The starting design was a nanobody of 121 residues, modelled against methionine aminopeptidase A from Bacteria, an enzyme that trims the first methionine from newly made proteins. Every structure here was computed, and every verdict on binding came from a calculated score for the interface, not from an experiment. Whether any of these designs really binds is unknown.

Target sequence, methionine aminopeptidase A: MGDTITLLSRREIEKMRQAGQLAAALLDHLAPMVQPGITTLELNDEAEKWTKAHGAISAPLGYNGFPKSICTSINEVICHGIPHRKRVLQAGDIINVDVTPIVDGYHGDCSRTFFVGTPSPVAEKLVKVTEECLRLGIEAVKPGGKIGDIGAAIQSHAEAQGFSVVRDFVGHGISKIFHTAPQIPHYGKAGKGKRLRPGMVFTIEPMINEGTWEAVLLDDGWTAITKDGKLSAQFEHTIAVTEDGVEILTLGE
Starting nanobody sequence: QVQLVESGGGLVQAGGSLRLSCAASGFIFSNYAMRWYRQAPGKEREWVAAIESDDGDTYYADSVKGRFTISRDNAKNTVYLQMNSLKPEDTAVYYCNVDVIVFKGMLRDYWGQGTQVTVSA

This is the structural model for those sequences.
């Protein structure tokens, strides 16, 4: 049985890097808009306008029926929050903004969690720990290592800080296809899972909960919220496994 | 539309063999692990076997290890379960299963309608 995980060439990784840089630039562009009083629809509409102006396409729009160009997930919303004109940011909120521009057929998938005004102490800690979880997950990526190394690093840090790791959503392979092999759980045991090889490209996108890891899917079929109503935070990068380590394709500069 | 359609079930004597097939459509078959489950009357559905997408590694429940073989043909979008040395305890409806990423990490679980396997003494 042959290997079915796509290994991208150097040239294909360069295309992925271009898409990833645009995703990072889009998040940089949106960041100053994240203030009390703005709606999530206004963030969406600006993201769509900016994406088109840069010659790109928003991957989420119309994908399996998703109705908007980005995901905007506030407080207890774990992921896939739908931008809406009545969803107004309030001081103290946290919001994940998740973007995926397609550039020349290649996807750059990236997200960040922002503070709206001054966060509570627990919100501040959760967001910082979640960003650290992403960093530690990325640092666990080595050629010849295992997929489980990623989830183990993330889970160990989150749980040591008193938080939990969402189990119902995974990172995924990405390139010209939005969602493909491999699946990247954000929990697990070191040394388990498929071997990491140069040319693999996938997302790492831990969702870390203040309370229980459990999720509830809302009736809209998209929005996932924490079962206990407590906070959730997420950060995401698209990465490539390289000959001697890892490259973050969605790194902004 | 993700669809899984099982076939190949039937009546067989103990000690006999059957080969089940599951034809898949509506997703990129070669990218996903495929699984077989079974459900005997009055019992919970139980896992039987799995085959990975990338390296083709196979996994089996202890109750079938050494007797059943899972395989896949990516060109035909089909997963198979070769069942040898069948026992009456293998009598069940057999189901094909896949978890597909439908949007930004969200997994959705899909099942076929099942195929009946009956093993007589």
């Amino acid at each position: 049985m042959g290997d079915t995980i796509t290994l991208l060439s150097r040239r294909e990784i360069e295309k992925m890097r271009q898409a990833g840089q645009l995703a990072a630039a889009l998040l940089d562009h949106l960041a100053p808009m994240v203030q009390p009083g703005i709606t999530t629809l206004e963030l969406n509409d600006e993201a769509e306008k900016w994406t088109k102006a840069h010659g790109a396409i928003s991957a989420p729009l119309g994908y399996n029926g998703f109705p908007k160009s980005i995901c905007t997930s506030i407080n207890e919303v774990i992921c896939h929050g739908i931008p809406h004109r009545k969803r107004v940011l309030q001081a103290g909120d946290i919001i994940n903004v998740d973007v995926t521009p397609i550039v020349d057929g290649y996807h750059g998938d990236c997200s960040r969690t922002f503070f709206v005004g001054t966060p509570s102490p627990v919100a501040e800690k959760l967001v910082k720990v979640t960003e650290e979880c992403l960093r530690l997950g990325i640092e666990a990526v080595k050629p010849g290592g295992k997929i489980g190394d990623i989830g183990a690093a993330i889970q160990s840090h989150a749980e040591a800080q008193g938080f939990s790791v969402v189990r119902d959503f995974v990172g995924h392979g990405i390139s010209k296809i939005f969602h493909t092999a491999p699946q990247i759980p954000h929990y697990g045991k070191a040394g388990k899972g498929k071997r990491l090889r140069p040319g693999m490209v996938f997302t790492i996108e831990p969702m870390i909960n203040e309370g229980t890891w459990e999720a509830v899917l809302l009736d809209d079929g998209w929005t996932a919220i924490t079962k206990d109503g407590k906070l959730s935070a997420q950060f995401e990068h698209t990465i490539a496994v390289t000959e001697d380590g890892v490259e973050i394709l969605t790194l902004g500069e | 539309q993700v669809q899984l359609v099982e076939s190949g079930g039937g009546l067989v004597q103990a000690g006999g063999s059957l080969r089940l097939s599951c034809a898949a459509s509506g997703f990129i078959f070669s990218n996903y692990a495929m699984r077989w489950y079974r459900q005997a009357p009055g019992k919970e559905r139980e896992w039987v076997a799995a085959i990975e997408s990338d390296d083709g590694d196979t996994y089996y429940a202890d109750s079938v290890k050494g007797r059943f073989t899972i395989s896949r043909d990516n060109a035909k979008n089909t997963v198979y379960l070769q069942m040898n040395s069948l026992k009456p305890e293998d009598t069940a409806v057999y189901y094909c299963n896949v978890d597909v990423i439908v949007f930004k990490g969200m997994l959705r679980d899909y099942w076929g309608q099942g195929t009946q396997v009956t093993v007589s003494a």

Residues were numbered sequentially along each chain, not by an antibody scheme. The nanobody sat on the target mainly through its third loop, CDR3. There, binder Phe103 lay among target Pro60, Tyr63, Phe66, Cys71, His80 and Trp222, while binder Lys104 reached target Asp98 and Asp109 through salt bridges. Binder Gly105 paired backbone to backbone with target Val170, and Ile101, Met106 and Leu107 added nonpolar contacts. CDR1 and CDR2 touched the target's first few residues, along with Thr180 and Lys194. This design was the first reference, and each candidate was compared with the reference of its moment.

The first candidate carried two CDR3 mutations, Gly105 to Glu and Arg108 to Lys. It was a poorer predicted binder, so the reference stayed. Gly105 had held its backbone pairing with target Val170, and Arg108 had only grazed target Gly221. Neither new residue was placed reliably by the model, and the pair could not show which mutation did the harm.

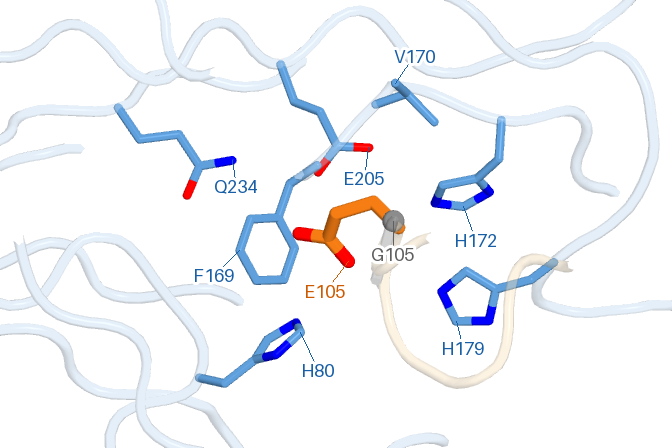
Gly105 to Glu in close-up, with the old side chain in gray, the new one in orange and target residues including His80, Phe169 and Val170 in blue. Here and below, any dashes link polar atoms that lie close in one sampled model; a bond that most other predictions lack is treated as absent in the text.

The next candidate changed Ser30 to Gly in CDR1. As a predicted binder it was about the equal of the reference, which was kept. Ser30 had used its backbone to hydrogen-bond target Thr4, and Gly30 did the same. The serine side chain probably contributed little.

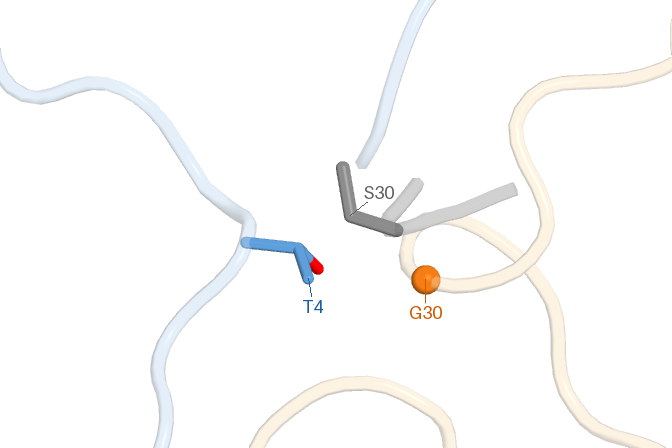
Ser30 to Gly in close-up, with target Thr4.

Gly105 to Phe was then tried alone in CDR3. The result was a poorer predicted binder, and the reference was unchanged. Glycine's backbone pairing with target Val170 gave way to a phenylalanine whose position the model could not settle. A likely reason is size: glycine has no side chain, and phenylalanine brings a large one.

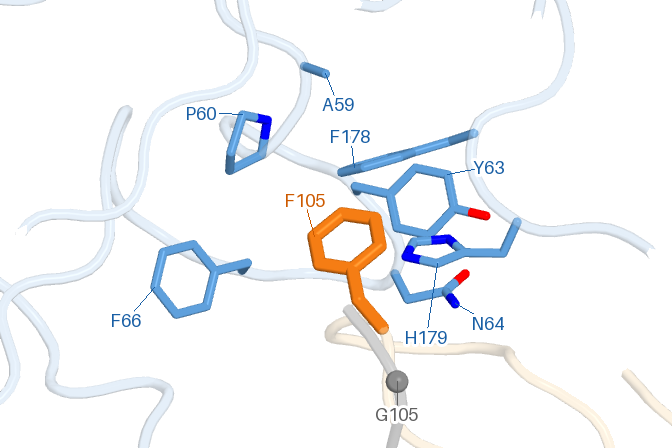
Gly105 to Phe, the variant laid onto the earlier design's pose, with target residues including Tyr63, Phe66 and His179.

Another candidate combined Ile101 to Asn with Arg108 to Gln, both in CDR3. It too was a poorer predicted binder and was not carried forward. Ile101 had packed against target Val170, His179 and Gln183, whereas Arg108 had made only slight contact with Gly221. Asparagine is more polar than isoleucine and may have suited that spot less well, but the two mutations were not separated and neither was modelled with confidence.

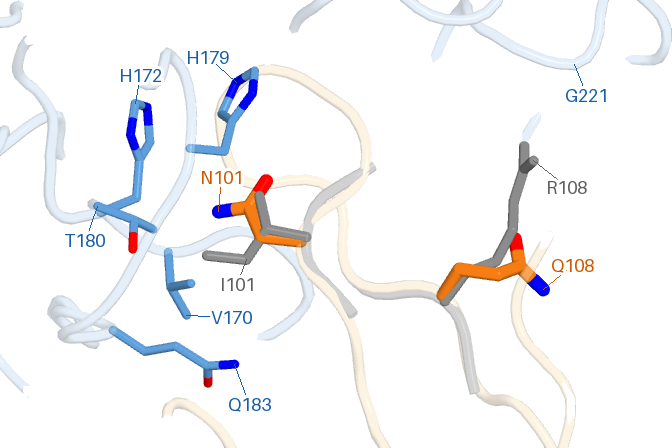
Ile101 to Asn and Arg108 to Gln in close-up, with target residues including Val170, His179, Gln183 and Gly221.

Phe103 to Tyr, also in CDR3, altered the residue surrounded by target Pro60, Tyr63, Phe66, Cys71, His80 and Trp222. The candidate was a poorer predicted binder, and the reference held. Tyrosine keeps the aromatic ring but adds a polar hydroxyl, which was probably unwelcome among these largely nonpolar and aromatic neighbours. The model left the placement of Tyr103 uncertain.

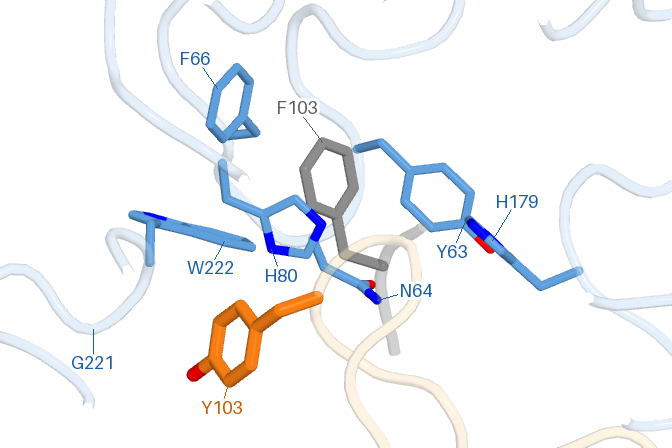
Phe103 to Tyr, the variant laid onto the earlier design's pose, with target residues including Tyr63, Phe66, His80 and Trp222.

In CDR2, Gly56 was changed to Met. The candidate and the reference were predicted to bind about equally well, so the reference remained. Neither glycine nor methionine kept a lasting contact with the target. Binder Phe103 did gain a backbone hydrogen bond to target His80, with no visible benefit to the prediction.

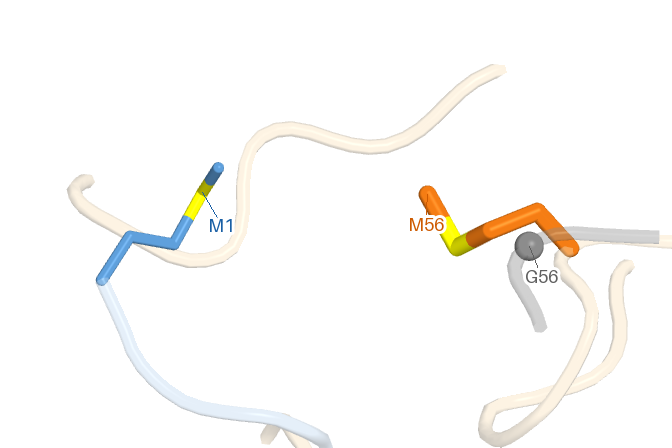
Gly56 to Met in close-up, with target Met1.

Asn31 to Asp came next, in CDR1. This candidate was a better predicted binder and became the new reference. Asn31 had hydrogen-bonded target Thr180. Asp31 kept that bond, packed against Thr180 and Ala181, and used its side chain to hydrogen-bond the backbone of Ala181. These added contacts probably account for the gain.

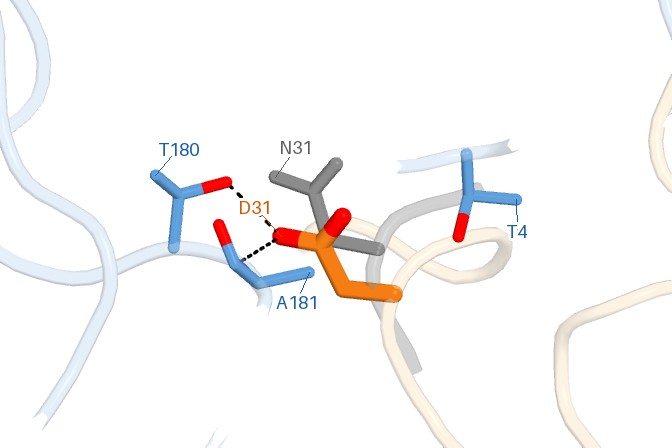
Asn31 to Asp in close-up, with target Thr4, Thr180 and Ala181.

With Asp31 in place, Val102 to Pro and Leu107 to Phe were made together in CDR3. The candidate was a far poorer predicted binder, and the reference stayed. Val102 had offered a backbone hydrogen bond to target Asn64, and Leu107 had packed on Val170; neither replacement had a dependable position. Proline lacks the backbone N–H of other residues and is stiffer, so it is a plausible culprit, though this pair could not prove it.

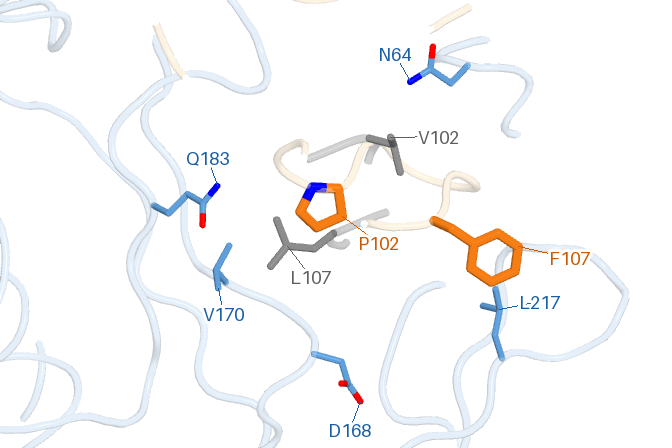
Val102 to Pro and Leu107 to Phe, the variant laid onto the earlier design's pose, with target residues including Asn64, Val170 and Gln183.

Tyr32 to Thr in CDR1 was paired with Ser53 to Asp in CDR2. Together they made a poorer predicted binder, which was set aside. Tyr32 had brushed target Gln183, and Thr32 held no steady contact. Ser53 had hydrogen-bonded target Lys194, and Asp53 formed a salt bridge with it instead. Elsewhere, Ser30 lost its backbone bond to Thr4, while Asp31 lost its packing on Thr180 and its bond to the backbone of Ala181. Those losses may have outweighed the salt bridge, but the blame could not be divided between the two mutations.

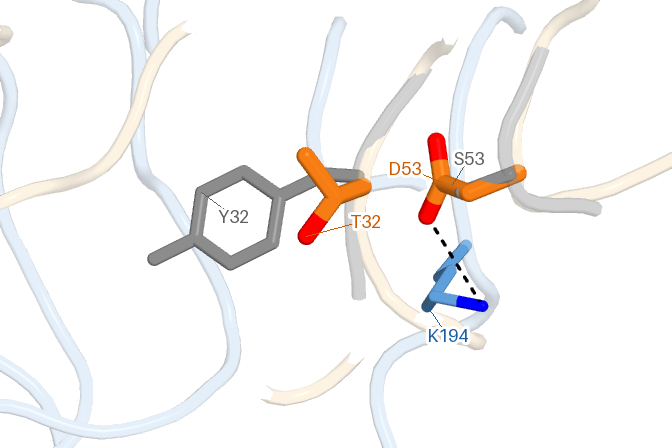
Tyr32 to Thr and Ser53 to Asp, the old binder laid onto the new pose, with target Lys194.

Ser30 to Gly was tested again, now beside Asp31. Once more the candidate was about as good a predicted binder as the reference, which did not change. This time the backbone hydrogen bond to target Thr4 faded to a glancing contact. That the prediction barely moved suggests this bond mattered little.

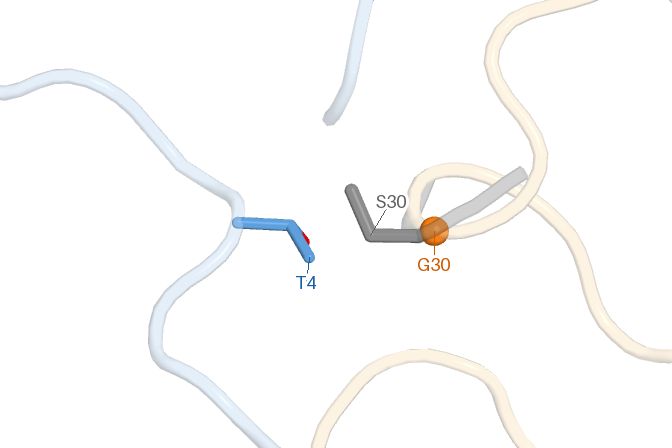
Ser30 to Gly in close-up, with target Thr4.

Gly105 to Ser put a much smaller side chain at the CDR3 position already tried with Glu and Phe. It was a far poorer predicted binder and was dropped. The glycine had paired with the backbone of target Val170, and the model could not place Ser105 with confidence. Even a small side chain seemed to be too much here.

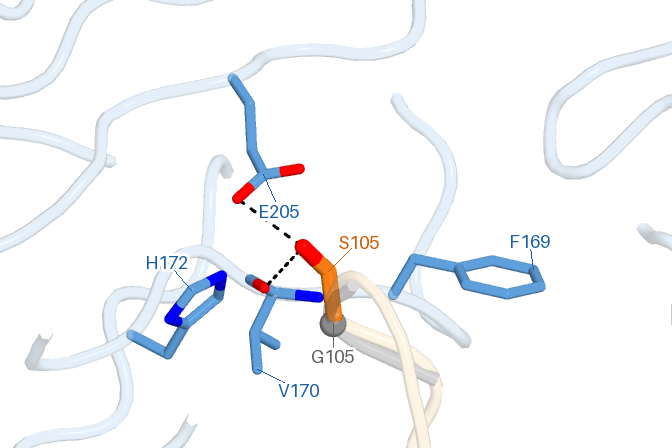
Gly105 to Ser in close-up, with target Phe169, Val170, His172 and Glu205.

Phe103 to Tyr was also repeated in the Asp31 background. The reference survived again, for this candidate was a far poorer predicted binder. The phenylalanine still had the same six target neighbours, and Tyr103 again lacked a reliable position. The added hydroxyl remains the simplest suspect.

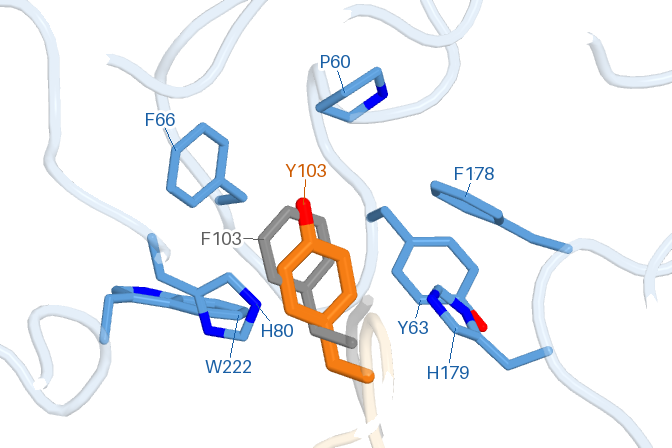
Phe103 to Tyr in close-up, with target residues including Pro60, Tyr63, Phe66 and Trp222.

Ser53 to Arg, in CDR2, yielded a far poorer predicted binder, leaving the reference as it was. Ser53 had hydrogen-bonded target Lys194, while Arg53 had no trustworthy placement. Arginine and lysine are both positively charged, so repulsion is a likely cause.

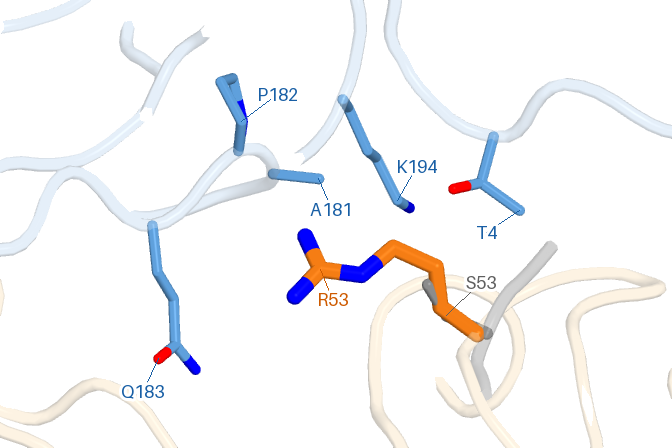
Ser53 to Arg, the variant laid onto the earlier design's pose, with target residues including Thr4, Gln183 and Lys194.

Ser53 to Asp then returned, this time with Leu107 to Phe in CDR3. The pair was a better predicted binder and became the reference. Asp53 replaced serine's hydrogen bond to target Lys194 with a salt bridge, a match of opposite charges. Phe107 kept leucine's packing on Val170 and added Gln183. Ile101 lost its packing on Val170, and Phe103 its packing on Tyr63. The gain belongs to the pair, since neither mutation was tested alone.

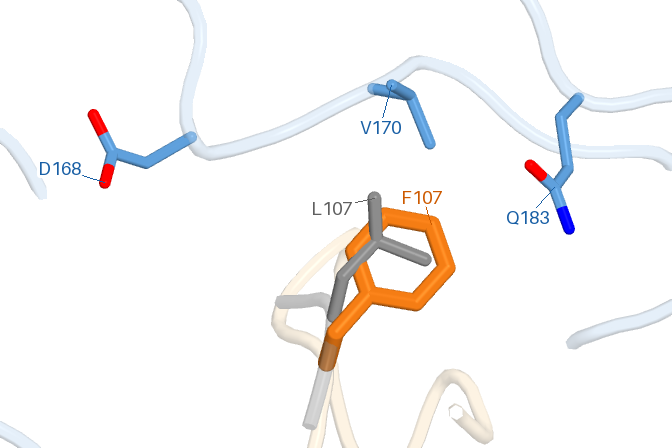
Leu107 to Phe in close-up, with target Asp168, Val170 and Gln183.

Val102 to Trp, in CDR3, gave a far poorer predicted binder, and the reference was retained. Trp102 preserved the backbone hydrogen bond to target Asn64 and even packed on Asn64 and Trp222, while Phe103 regained Tyr63. The listed contacts do not explain the drop.

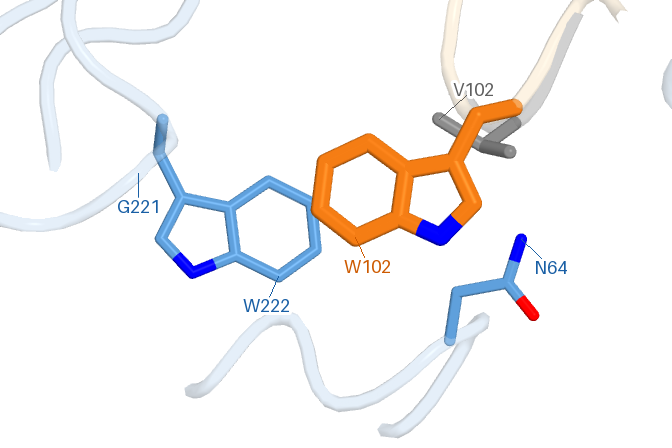
Val102 to Trp in close-up, with target Asn64, Gly221 and Trp222.

Asp54 to His, in CDR2, produced a better predicted binder, and the reference moved to it. Asp54 had packed on target Lys194; His54 packed instead on Asp3, Thr4 and Ile5. Nearby, Ser30 packed on Gly2, and Asp55 gained packing and a backbone-to-backbone hydrogen bond with Asp3. Arg108 lost a side-chain bond to the backbone of Gly221. Removing a negative charge close to target Asp3 probably helped.

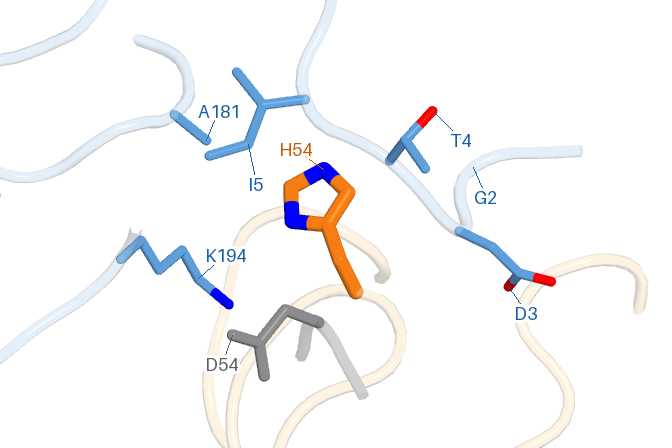
Asp54 to His in close-up, with target residues including Asp3, Thr4, Ile5 and Lys194.

Asp55 to Pro in CDR2 was joined with Gly105 to Asn in CDR3. The candidate was a far poorer predicted binder and was not adopted. Asp55 had packed on and paired with target Asp3, and Gly105 had paired with Val170; both replacements were left without a confident position. Either change could have been costly, and the pair does not say how much each contributed.

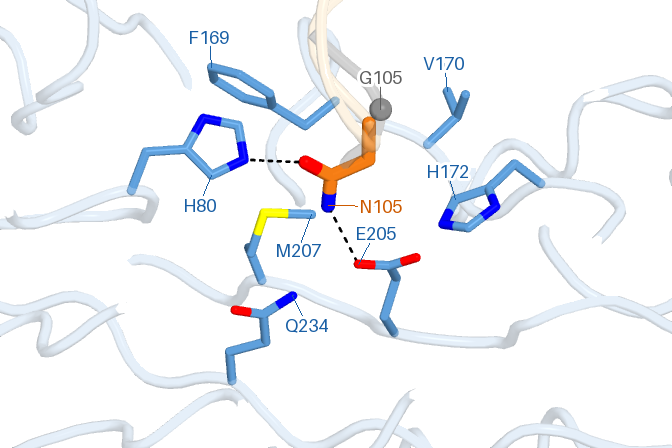
Gly105 to Asn in close-up, with target residues including His80, Phe169, Val170 and Glu205.

The overall best was therefore the reference carrying Asp31, Asp53, His54 and Phe107, a far better predicted binder than the starting design.

Best nanobody sequence: QVQLVESGGGLVQAGGSLRLSCAASGFIFSDYAMRWYRQAPGKEREWVAAIEDHDGDTYYADSVKGRFTISRDNAKNTVYLQMNSLKPEDTAVYYCNVDVIVFKGMFRDYWGQGTQVTVSA

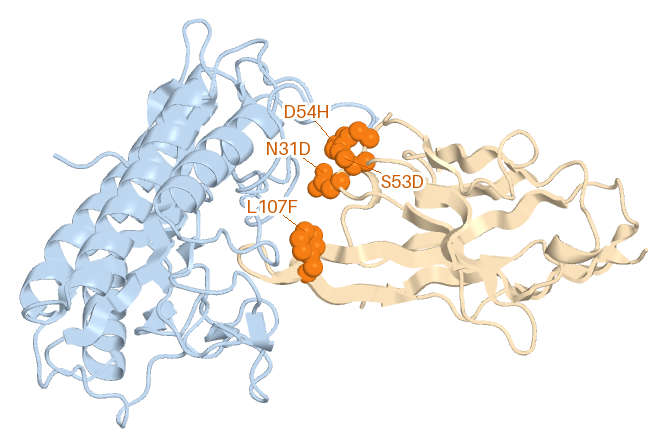
The whole final complex, with the target in pale blue, the binder in pale orange and the side chains that differ from the start as orange spheres.

What does this target want from a binder? The predictions favor a CDR3 that keeps Phe103 among the target's aromatic and nonpolar residues, where tyrosine fell short twice. They favor glycine at 105, beside target Val170: Glu, Phe, Ser and Asn all accompanied poorer predictions, two of them as lone changes. Val102 is best left alone, since tryptophan did badly by itself and proline did badly in a pair. Lys104, facing target Asp98 and Asp109, was never varied, but its positive charge fits them and is sensible to keep.

Around the edge, charge is the guide. Asp31 suits target Thr180 and Ala181. Near target Lys194, position 53 should avoid positive charge; aspartate looks suitable, though it appeared once in a better pair and once in a poorer one. Near target Asp3, histidine at 54 was favored over aspartate. Phe107 is promising but equally unproven alone, having also appeared in one pair of each kind. Positions 30 and 56 tolerated the changes tried, so they offer room to vary but little sign of gain.